# Editing an antibody Fv against ribosomal protein L7/L12

The target is Kitasatospora ribosomal protein L7/L12, or possibly one domain of it: MTTYLTLVCDDIPYDVFLLDVGPSPLEVAKRFRTMTSVGLWRAKQTVTGAPPVLLFAGIEEDAARRHAEDLRAAGASVTAEPWTPGRPA

The starting antibody has these heavy and light variable domains: VH: QVQLQQSGPELVRPGVSVKISCKGSGYTFKKDYMHWVKQSHAKSLEWIGVFMTFEDKANYNQKFKGRATMTVDKSSSTAYMELARLTSEDSAIYYCARQVFSSSRGKKKMYWGQGTSVTVSS VL: DIVLTQSPASLAVSLGQRATISCRASESVEFQNKNFMNWFQQKPGQPPKLLISAASNRASGVPARFIGSGSGTDFSLNIHPVEEDDTAMYFCQQFFRQPLTFGGGTKLEIK

This is the structural model for those sequences.
């Protein structure tokens, strides 16, 4: 049995927003870097942007939940919300 | 087979409202997004908005906010779009388009209604 | 609003040849290596039909001769080989930011 048989997708995809980077921005940036494979400078620029910061768009709910928990463990305030077609202006 | 059946053509005078229906068949509206699109002529497509059925919420193109009202009746699997204070510039074909989220076979699916012609004449 | 500029406005292509349609966005529609651009085909008297999602993913039932590509602000739809059934309007459409917007369309004819 291979993992191909479990590729039935979930329902609505999720967005992850950073609402507050918290007291340890470098630690949040390091975790975000691991999740995205961007460079550390880019990750730091992203997580120190003006809230709310869109960190992930249209990802699977379980992945959104895992990323949010990991970033919260670094002290960030993060929300995972159902995806919306296009971002509000 | 998923089918979206829209209500028939409308011929109306300026200043009135129209309410277009879009009935789904083959299953119940649950975790879908319903879009509404205006086509004034062959090269002009405009997005009116989206109703997010899971959230029971609507997002409108600012151009139509205050005039367009999108609703869904889940028990009848029917979506509605009402457009108020019509002018001749609202003469167009209006489409509903259903965005379905599914992992089966890995492909995104979108289903369109046949369109509803609205003609606004004095 | 993100403006999508399609070119050419119309295109006549011989049967079996290649048709290339371009779409340029007024700002990037890319986020985390995902491109929030769709392509629609609309045959006369019919509603639009999703052809390509997320720049390059063919929708269900779309033949392999339809190839979407591009990233950021520059996108293209290639049709090779062109068949008579391909006579239609083609629209790009971004879903990166609200309001969702469409390109001005490209009419493809077989000459």
């Amino acid at each position: 049995m291979t993992t191909y048989l479990t590729l039935v997708c979930d329902d609505i995809p999720y967005d992850v927003f950073l609402l507050d980077v918290g007291p340890s921005p470098l630690e949040v940036a390091k975790r975000f870097r691991t999740m995205t494979s961007v460079g550390l400078w880019r990750a730091k620029q992203t997580v120190t942007g003006a809230p709310p910061v869109l960190l992930f768009a249209g990802i699977e709910e379980d992945a959104a939940r895992r990323h949010a928990e990991d970033l919260r463990a670094a002290g960030a305030s993060v929300t995972a919300e159902p995806w919306t077609p296009g971002r509000p202006a | 087979q998923v089918q979206l059946q829209q209500s028939g053509p409308e011929l109306v005078r300026p200043g009135v409202s129209v309410k277009i229906s879009c009935k789904g068949s083959g299953y119940t509206f649950k975790k879908d997004y319903m879009h509404w699109v205006k086509q004034s002529h062959a090269k002009s497509l405009e997005w009116i908005g989206v109703f997010m059925t899971f959230e029971d919420k609507a997002n409108y193109n600012q151009k139509f906010k205050g005039r367009a009202t999108m609703t869904v009746d889940k028990s009848s699997s029917t979506a509605y779009m009402e457009l108020a204070r019509l002018t001749s510039e609202d003469s167009a074909i209006y489409y509903c388009a259903r965005q379905v989220f599914s992992s089966s076979r890995g492909k995104k699916k979108m289903y369109w209604g046949q369109g509803t012609s609205v003609t606004v004449s004095s | 609003d993100i403006v999508l500029t399609q070119s050419p406005a119309s295109l006549a292509v011989s049967l079996g040849q290649r048709a290339t349609i371009s779409c340029r966005a007024s700002e990037s529609v890319e986020f985390q290596n995902k491109n929030f651009m769709n392509w629609f085909q609309q045959k006369p008297g019919q509603p639009p039909k999703l052809l390509i999602s997320a720049a390059s993913n063919r929708a269900s039932g779309v033949p392999a001769r339809f190839i979407g590509s591009g990233s950021g602000t520059d996108f293209s739809l290639n049709i090779h080989p062109v068949e008579e059934d391909d006579t239609a309007m083609y629209f790009c459409q971004q879903f990166f930011r609200q309001p969702l917007t469409f390109g001005g369309g490209t009419k493809l004819e077989i000459k």

The site consists mostly of loops. The heavy chain meets the target stretch from Cys9 to Pro13, the light chain meets a strand from Leu54 to Ala57, and both hold the target's tail, which begins around Pro82.

All structures here are models, and every effect on binding is a computed estimate that no experiment has checked. Residues are numbered sequentially along each chain, and antibody residues are marked heavy or light. Each trial is compared with the parent sequence, the best design up to that point.

## Trial 1: light Q98Y

Light Gln98, in CDR-L3, hydrogen-bonds to the backbone of target Pro85, Gly86 and Arg87. Replacing it with tyrosine brings a large predicted loss. The variant cannot be placed reliably on the target, perhaps because a rigid ring cannot follow the tail as glutamine does.

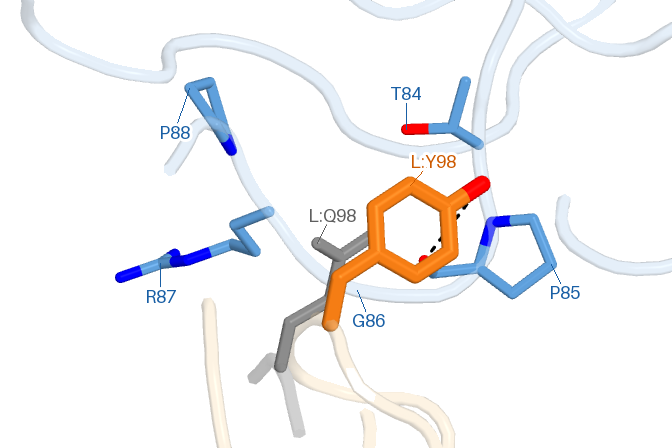
Light Q98Y, with the old side chain gray, the new one orange and target Thr84 to Pro88 blue. Only one of the repeated predictions is pictured each time, with dashes for its possible hydrogen bonds; some don't hold up in repeat predictions, and the text doesn't count them.

## Trial 2: heavy Y33L

Heavy Tyr33, in CDR-H1, lies against target Trp83 and Pro85 and hydrogen-bonds to the Trp83 backbone. Leucine is predicted to be strongly deleterious. No dependable pose emerges, suggesting that hydrophobicity alone cannot replace the ring and its hydroxyl.

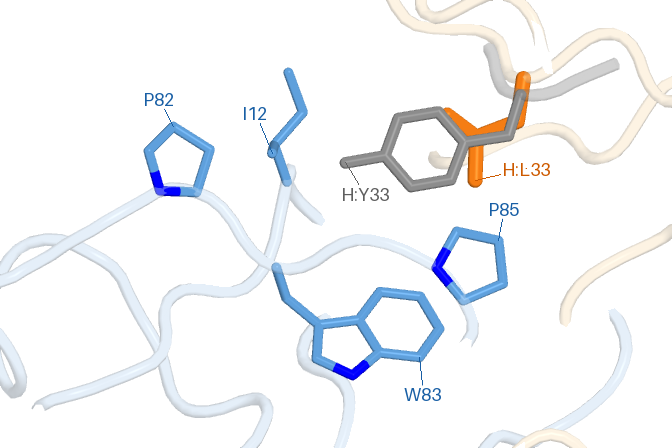
Heavy Y33L beside target Ile12, Pro82, Trp83 and Pro85.

## Trial 3: light F36Y

Light Phe36, in CDR-L1, only grazes target Ala57. With a hydroxyl added, predicted affinity rises, and the edit joins the parent sequence.

The pose shifts: light Tyr36 and Phe31 meet target Pro88, and light Phe96 gains a backbone hydrogen bond with target Ala89. A better hold on the tail seems to outweigh contacts lost at target Leu55 and Phe56.

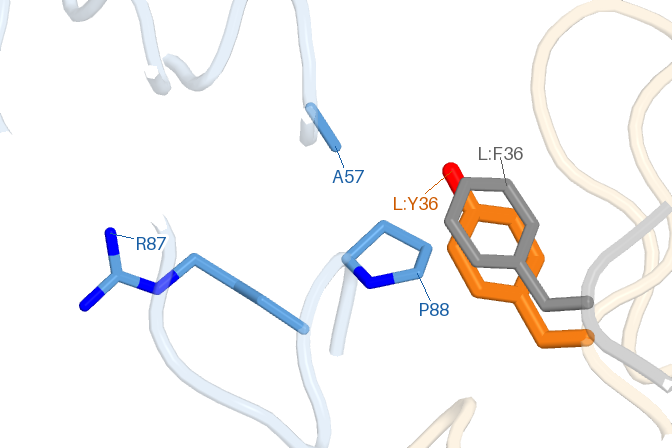
Light F36Y near target Ala57, Arg87 and Pro88.

## Trial 4: light F31I

Light Phe31, in CDR-L1, spans target Ala57 and Pro88. Isoleucine gives a predicted loss. It touches target Leu54 instead, and in the shifted pose light Tyr36 and Phe96 also leave Pro88. The longer aromatic side chain probably helps hold strand and tail together.

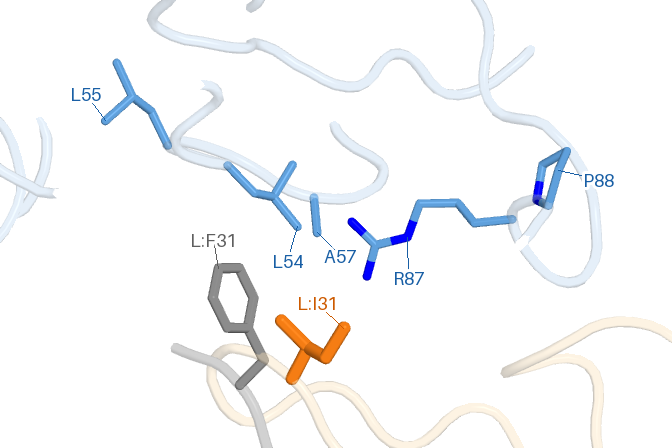
Light F31I with target Leu54, Ala57 and Pro88.

## Trial 5: heavy T28F

Heavy Thr28, in CDR-H1, has no lasting contact with the target. On changing it to phenylalanine, predicted affinity falls sharply. The ring finds no partner either. Contacts are both gained and lost elsewhere, but they do not explain so large an effect.

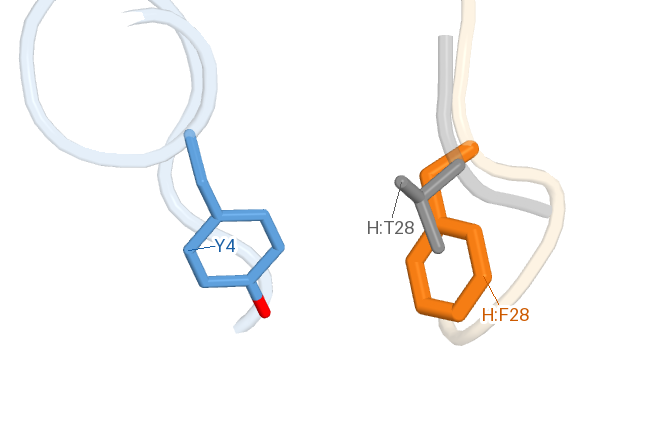
Heavy T28F and target Tyr4, with the old binder overlaid on the new pose.

## Trial 6: heavy S102R

Heavy Ser102, in CDR-H3, does not consistently reach the target. Arginine is predicted to be beneficial and is carried forward.

It rests against target Val8, while heavy Phe101 and Ser103 gain backbone hydrogen bonds with target Asp11 and Cys9, respectively. The long, positive side chain may settle CDR-H3 along this acidic loop.

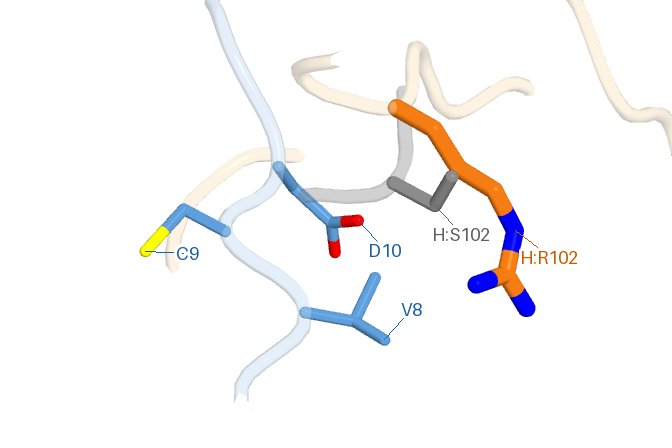
Heavy S102R by target Val8, Cys9 and Asp10, with the old binder overlaid on the new pose.

## Trial 7: heavy V100P

Heavy Val100, in CDR-H3, brushes target Asp10. Proline produces a large predicted loss, leaving no trustworthy model of the complex. Because proline restricts the backbone and lacks an amide hydrogen, it may distort the loop.

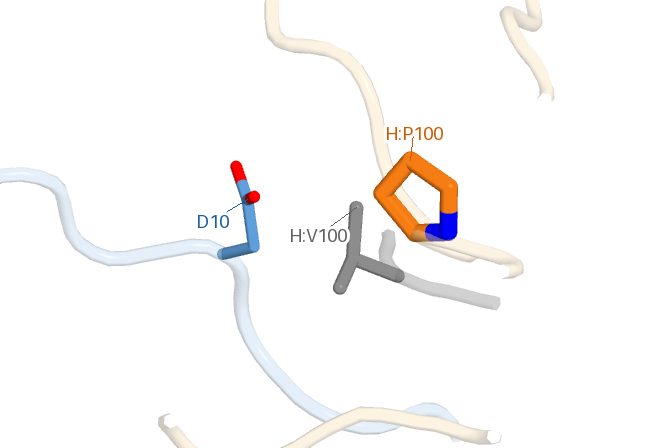
Heavy V100P next to target Asp10.

## Trial 8: heavy S103I

Heavy Ser103, in CDR-H3, touches target Cys9 and shares a backbone hydrogen bond with it. Isoleucine is predicted to be neutral, so serine stays. The new residue bonds through its backbone to target Asp11 and also contacts Pro13 and Glu60, apparently an even trade.

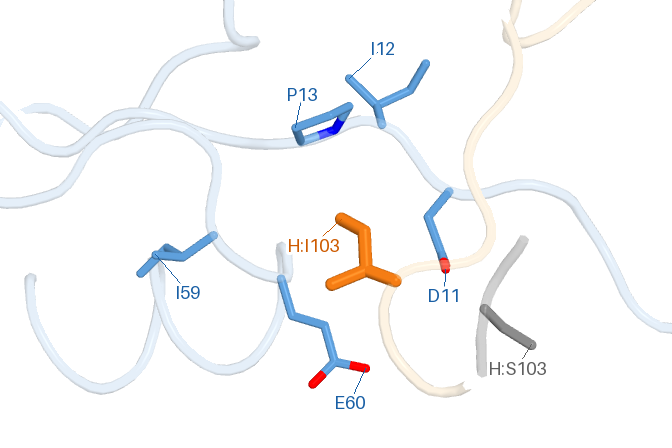
Heavy S103I among target Asp11, Pro13 and Glu60, with the old binder overlaid on the new pose.

## Trial 9: heavy G106L

Heavy Gly106, also in CDR-H3, makes no stable target contact. Leucine yields a predicted gain and enters the parent sequence.

Its side chain reaches target Asp11, Pro13, Ile59 and Glu60. It probably helps by covering the nonpolar surface of the proline and isoleucine without displacing existing contacts.

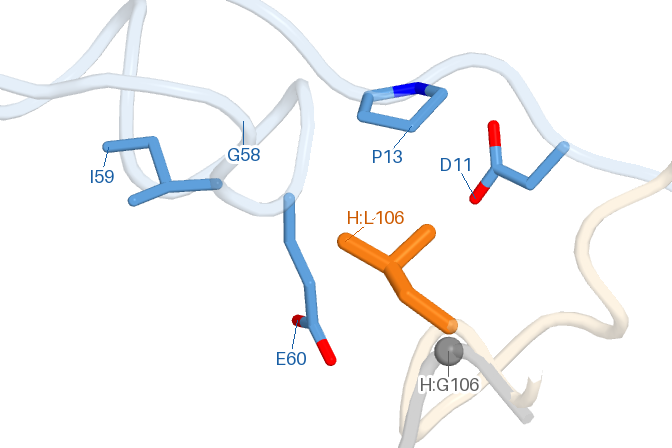
Heavy G106L with target Asp11, Pro13, Ile59 and Glu60.

## Trial 10: heavy Y33E

Heavy Tyr33 now touches target Pro13 as well as Trp83 and Pro85. With glutamate in its place, predicted affinity drops steeply, and the pose becomes uncertain. As with leucine, the missing aromatic ring and hydroxyl are the likely cause, and a charge among these nonpolar rings may add to the cost.

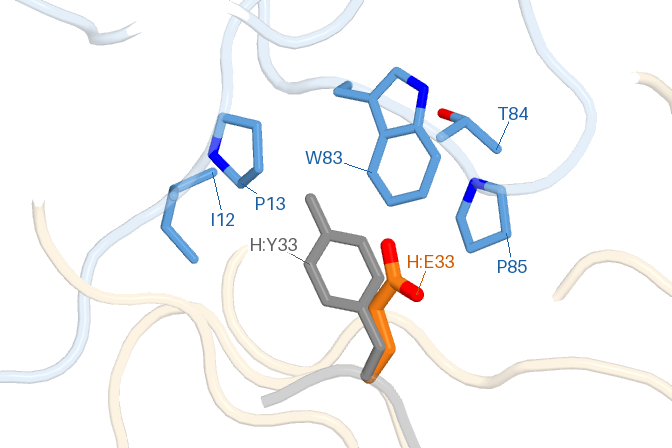
Heavy Y33E overlaid on the earlier pose, beside target Pro13, Trp83 and Pro85.

## Trial 11: light F96E

Light Phe96, in CDR-L3, covers target Pro88 and Ala89 and pairs with the Ala89 backbone. Glutamate is predicted to be deleterious. It forms a salt bridge and a backbone hydrogen bond with target Arg87, but these apparently fail to make up for releasing the end of the tail.

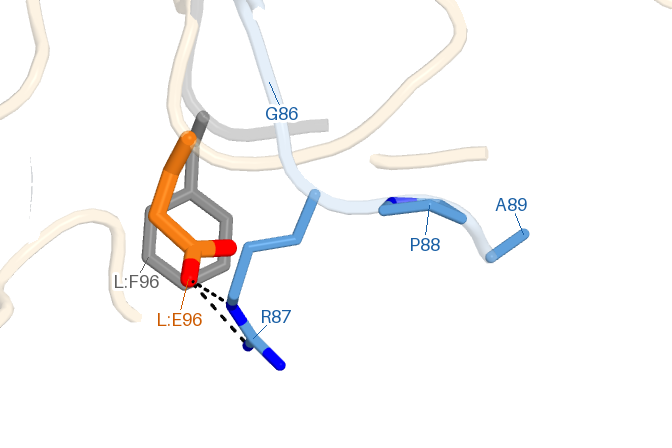
Light F96E along target Gly86 to Ala89.

## Trial 12: light F96Y

The same light Phe96, over target Pro88 and Ala89, becomes tyrosine. Predicted affinity is about unchanged, and phenylalanine is retained. Both contacts and the backbone bond survive, which suggests that the ring matters and the hydroxyl adds little.

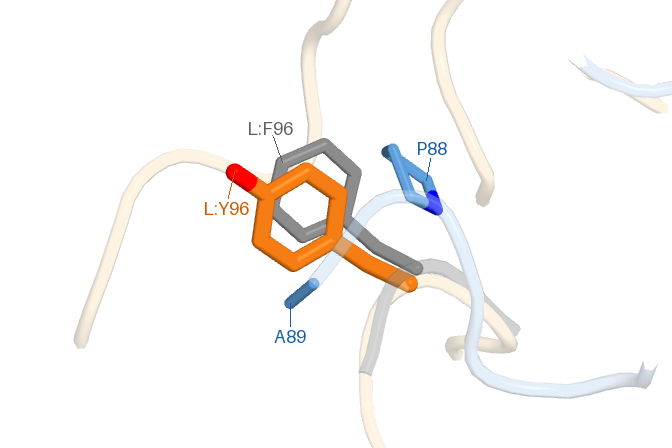
Light F96Y beside target Pro88 and Ala89.

## Trial 13: heavy R102S

In the current parent sequence, heavy Arg102 contacts target Val8 and forms a salt bridge with Asp10. Returning to serine causes a large predicted loss. Serine merely skims target Val8 and Cys9, supporting the idea that this position benefits from reach and positive charge.

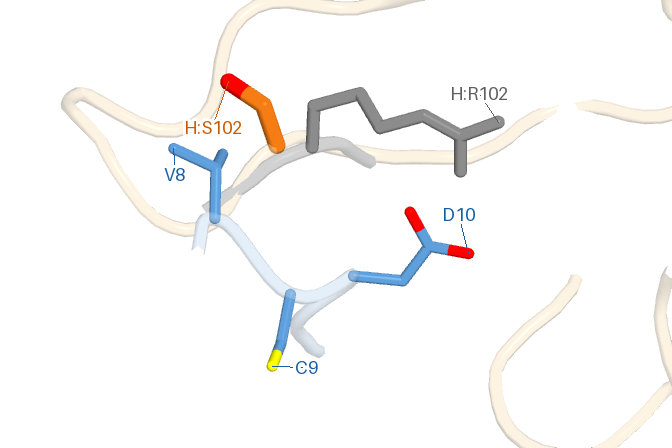
Heavy R102S near target Val8, Cys9 and Asp10.

## Trial 14: heavy F101P

Heavy Phe101, in CDR-H3, sits against target Pro13 and Trp83 and shares a backbone hydrogen bond with Asp11. Proline is predicted to be highly deleterious.

Those interactions disappear, the pose moves, and heavy Arg102 loses its salt bridge. Both the missing aromatic ring and the constrained backbone could contribute.

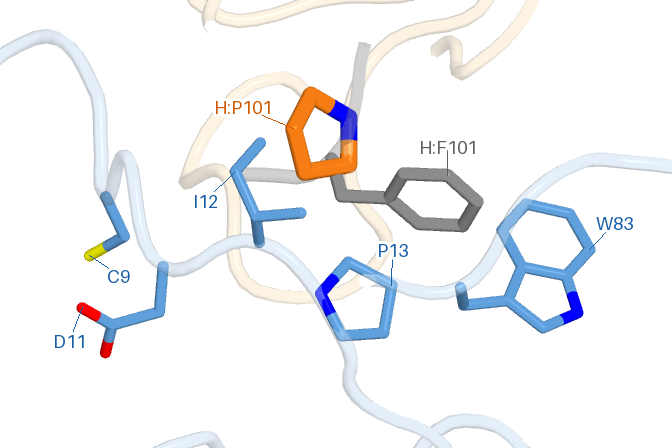
Heavy F101P with target Asp11, Ile12, Pro13 and Trp83.

## Trial 15: heavy F101I

Isoleucine next replaces heavy Phe101 beside target Asp11, Pro13 and Trp83. The result is a large predicted loss. Contact with Pro13 and Trp83 persists, but the backbone bond to Asp11 does not. Taken with proline, this suggests that phenylalanine both fits the surface and lets the backbones align.

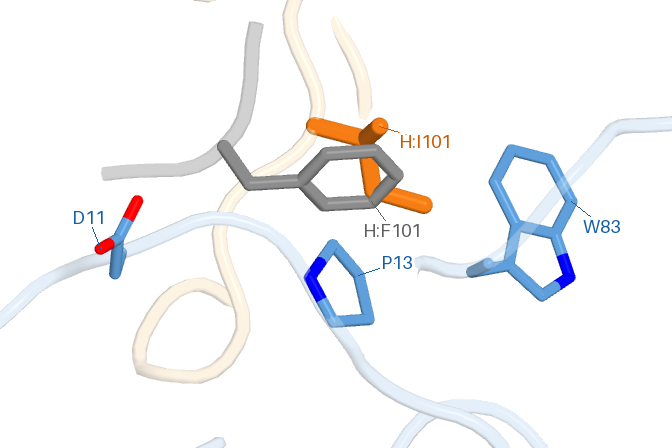
Heavy F101I beside target Asp11, Pro13 and Trp83.

## Trial 16: heavy D32N

Heavy Asp32, in CDR-H1, lies near another negative charge, target Asp10. Uncharged asparagine is predicted to be neutral and is not adopted. It removes the pairing of like charges and lightly touches target Ile12, so the repulsion probably costs little.

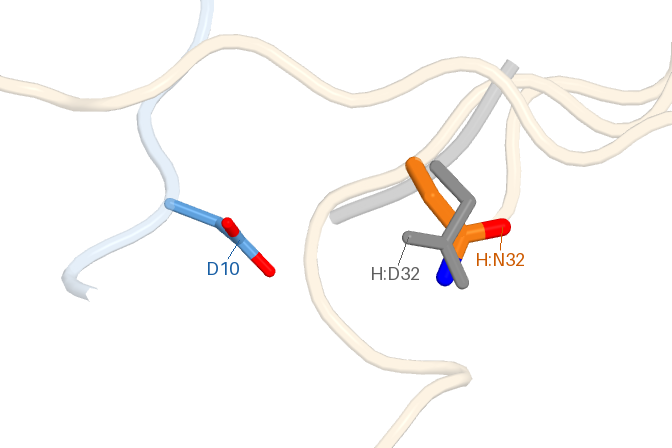
Heavy D32N near target Asp10.

## Trial 17: heavy R98H

Heavy Arg98, at the base of CDR-H3, forms a salt bridge with target Asp10. With histidine, predicted affinity holds roughly level, and the parent sequence stands. The bridge is gone, but a new hydrogen bond from heavy Tyr27 to the same aspartate may compensate.

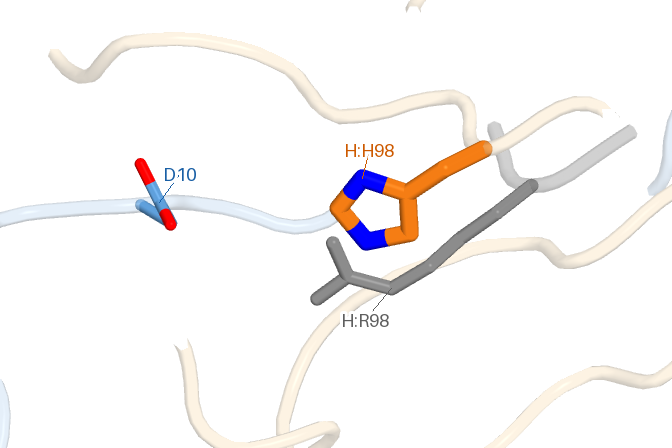
Heavy R98H with target Asp10.

## Trial 18: light Q98R

Light Gln98 now hydrogen-bonds to the backbone of target Pro85. Arginine here brings a large predicted loss.

It bonds to target Gly86 and Arg87 instead, and light Arg97 ends up near the like charge of Arg87. Repulsion may contribute, but since uncharged tyrosine also fares poorly, glutamine's size and bonding geometry offer the simpler explanation.

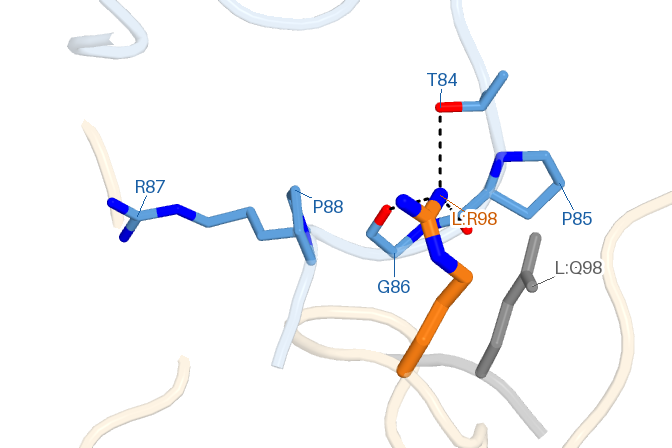
Light Q98R along target Thr84 to Pro88.

## The resulting design

The best design combines light F36Y, heavy S102R and heavy G106L, for a large predicted gain over the start: VH: QVQLQQSGPELVRPGVSVKISCKGSGYTFKKDYMHWVKQSHAKSLEWIGVFMTFEDKANYNQKFKGRATMTVDKSSSTAYMELARLTSEDSAIYYCARQVFRSSRLKKKMYWGQGTSVTVSS VL: DIVLTQSPASLAVSLGQRATISCRASESVEFQNKNYMNWFQQKPGQPPKLLISAASNRASGVPARFIGSGSGTDFSLNIHPVEEDDTAMYFCQQFFRQPLTFGGGTKLEIK

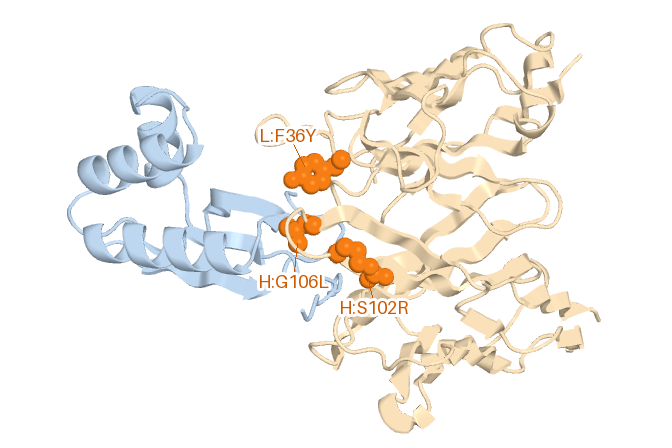
The final complex, with the target pale blue, the binder pale orange and the side chains changed by light F36Y, heavy S102R and heavy G106L as orange spheres.

## What this target wants from a binder

The predictions favor aromatic rings against the target's prolines and tryptophan. Heavy Tyr33 and Phe101 cover target Pro13 and Trp83, while light Phe31, Tyr36 and either phenylalanine or tyrosine at light 96 gather around target Pro88. Glutamine is preferred at light 98, where it bonds to the tail's backbone.

Along the target's acidic loop, the models favor a long, positive side chain at heavy 102 and a hydrophobic one at heavy 106. Heavy 32, 98 and 103 each tolerate the one alternative tried.

The predictions argue against proline at heavy 100 or 101, aliphatic or acidic replacements for the interface rings tested, bulkier residues at light 98, and phenylalanine at heavy 28. In these models, a new contact is most useful when it preserves the hold on the target's tail and acidic loop.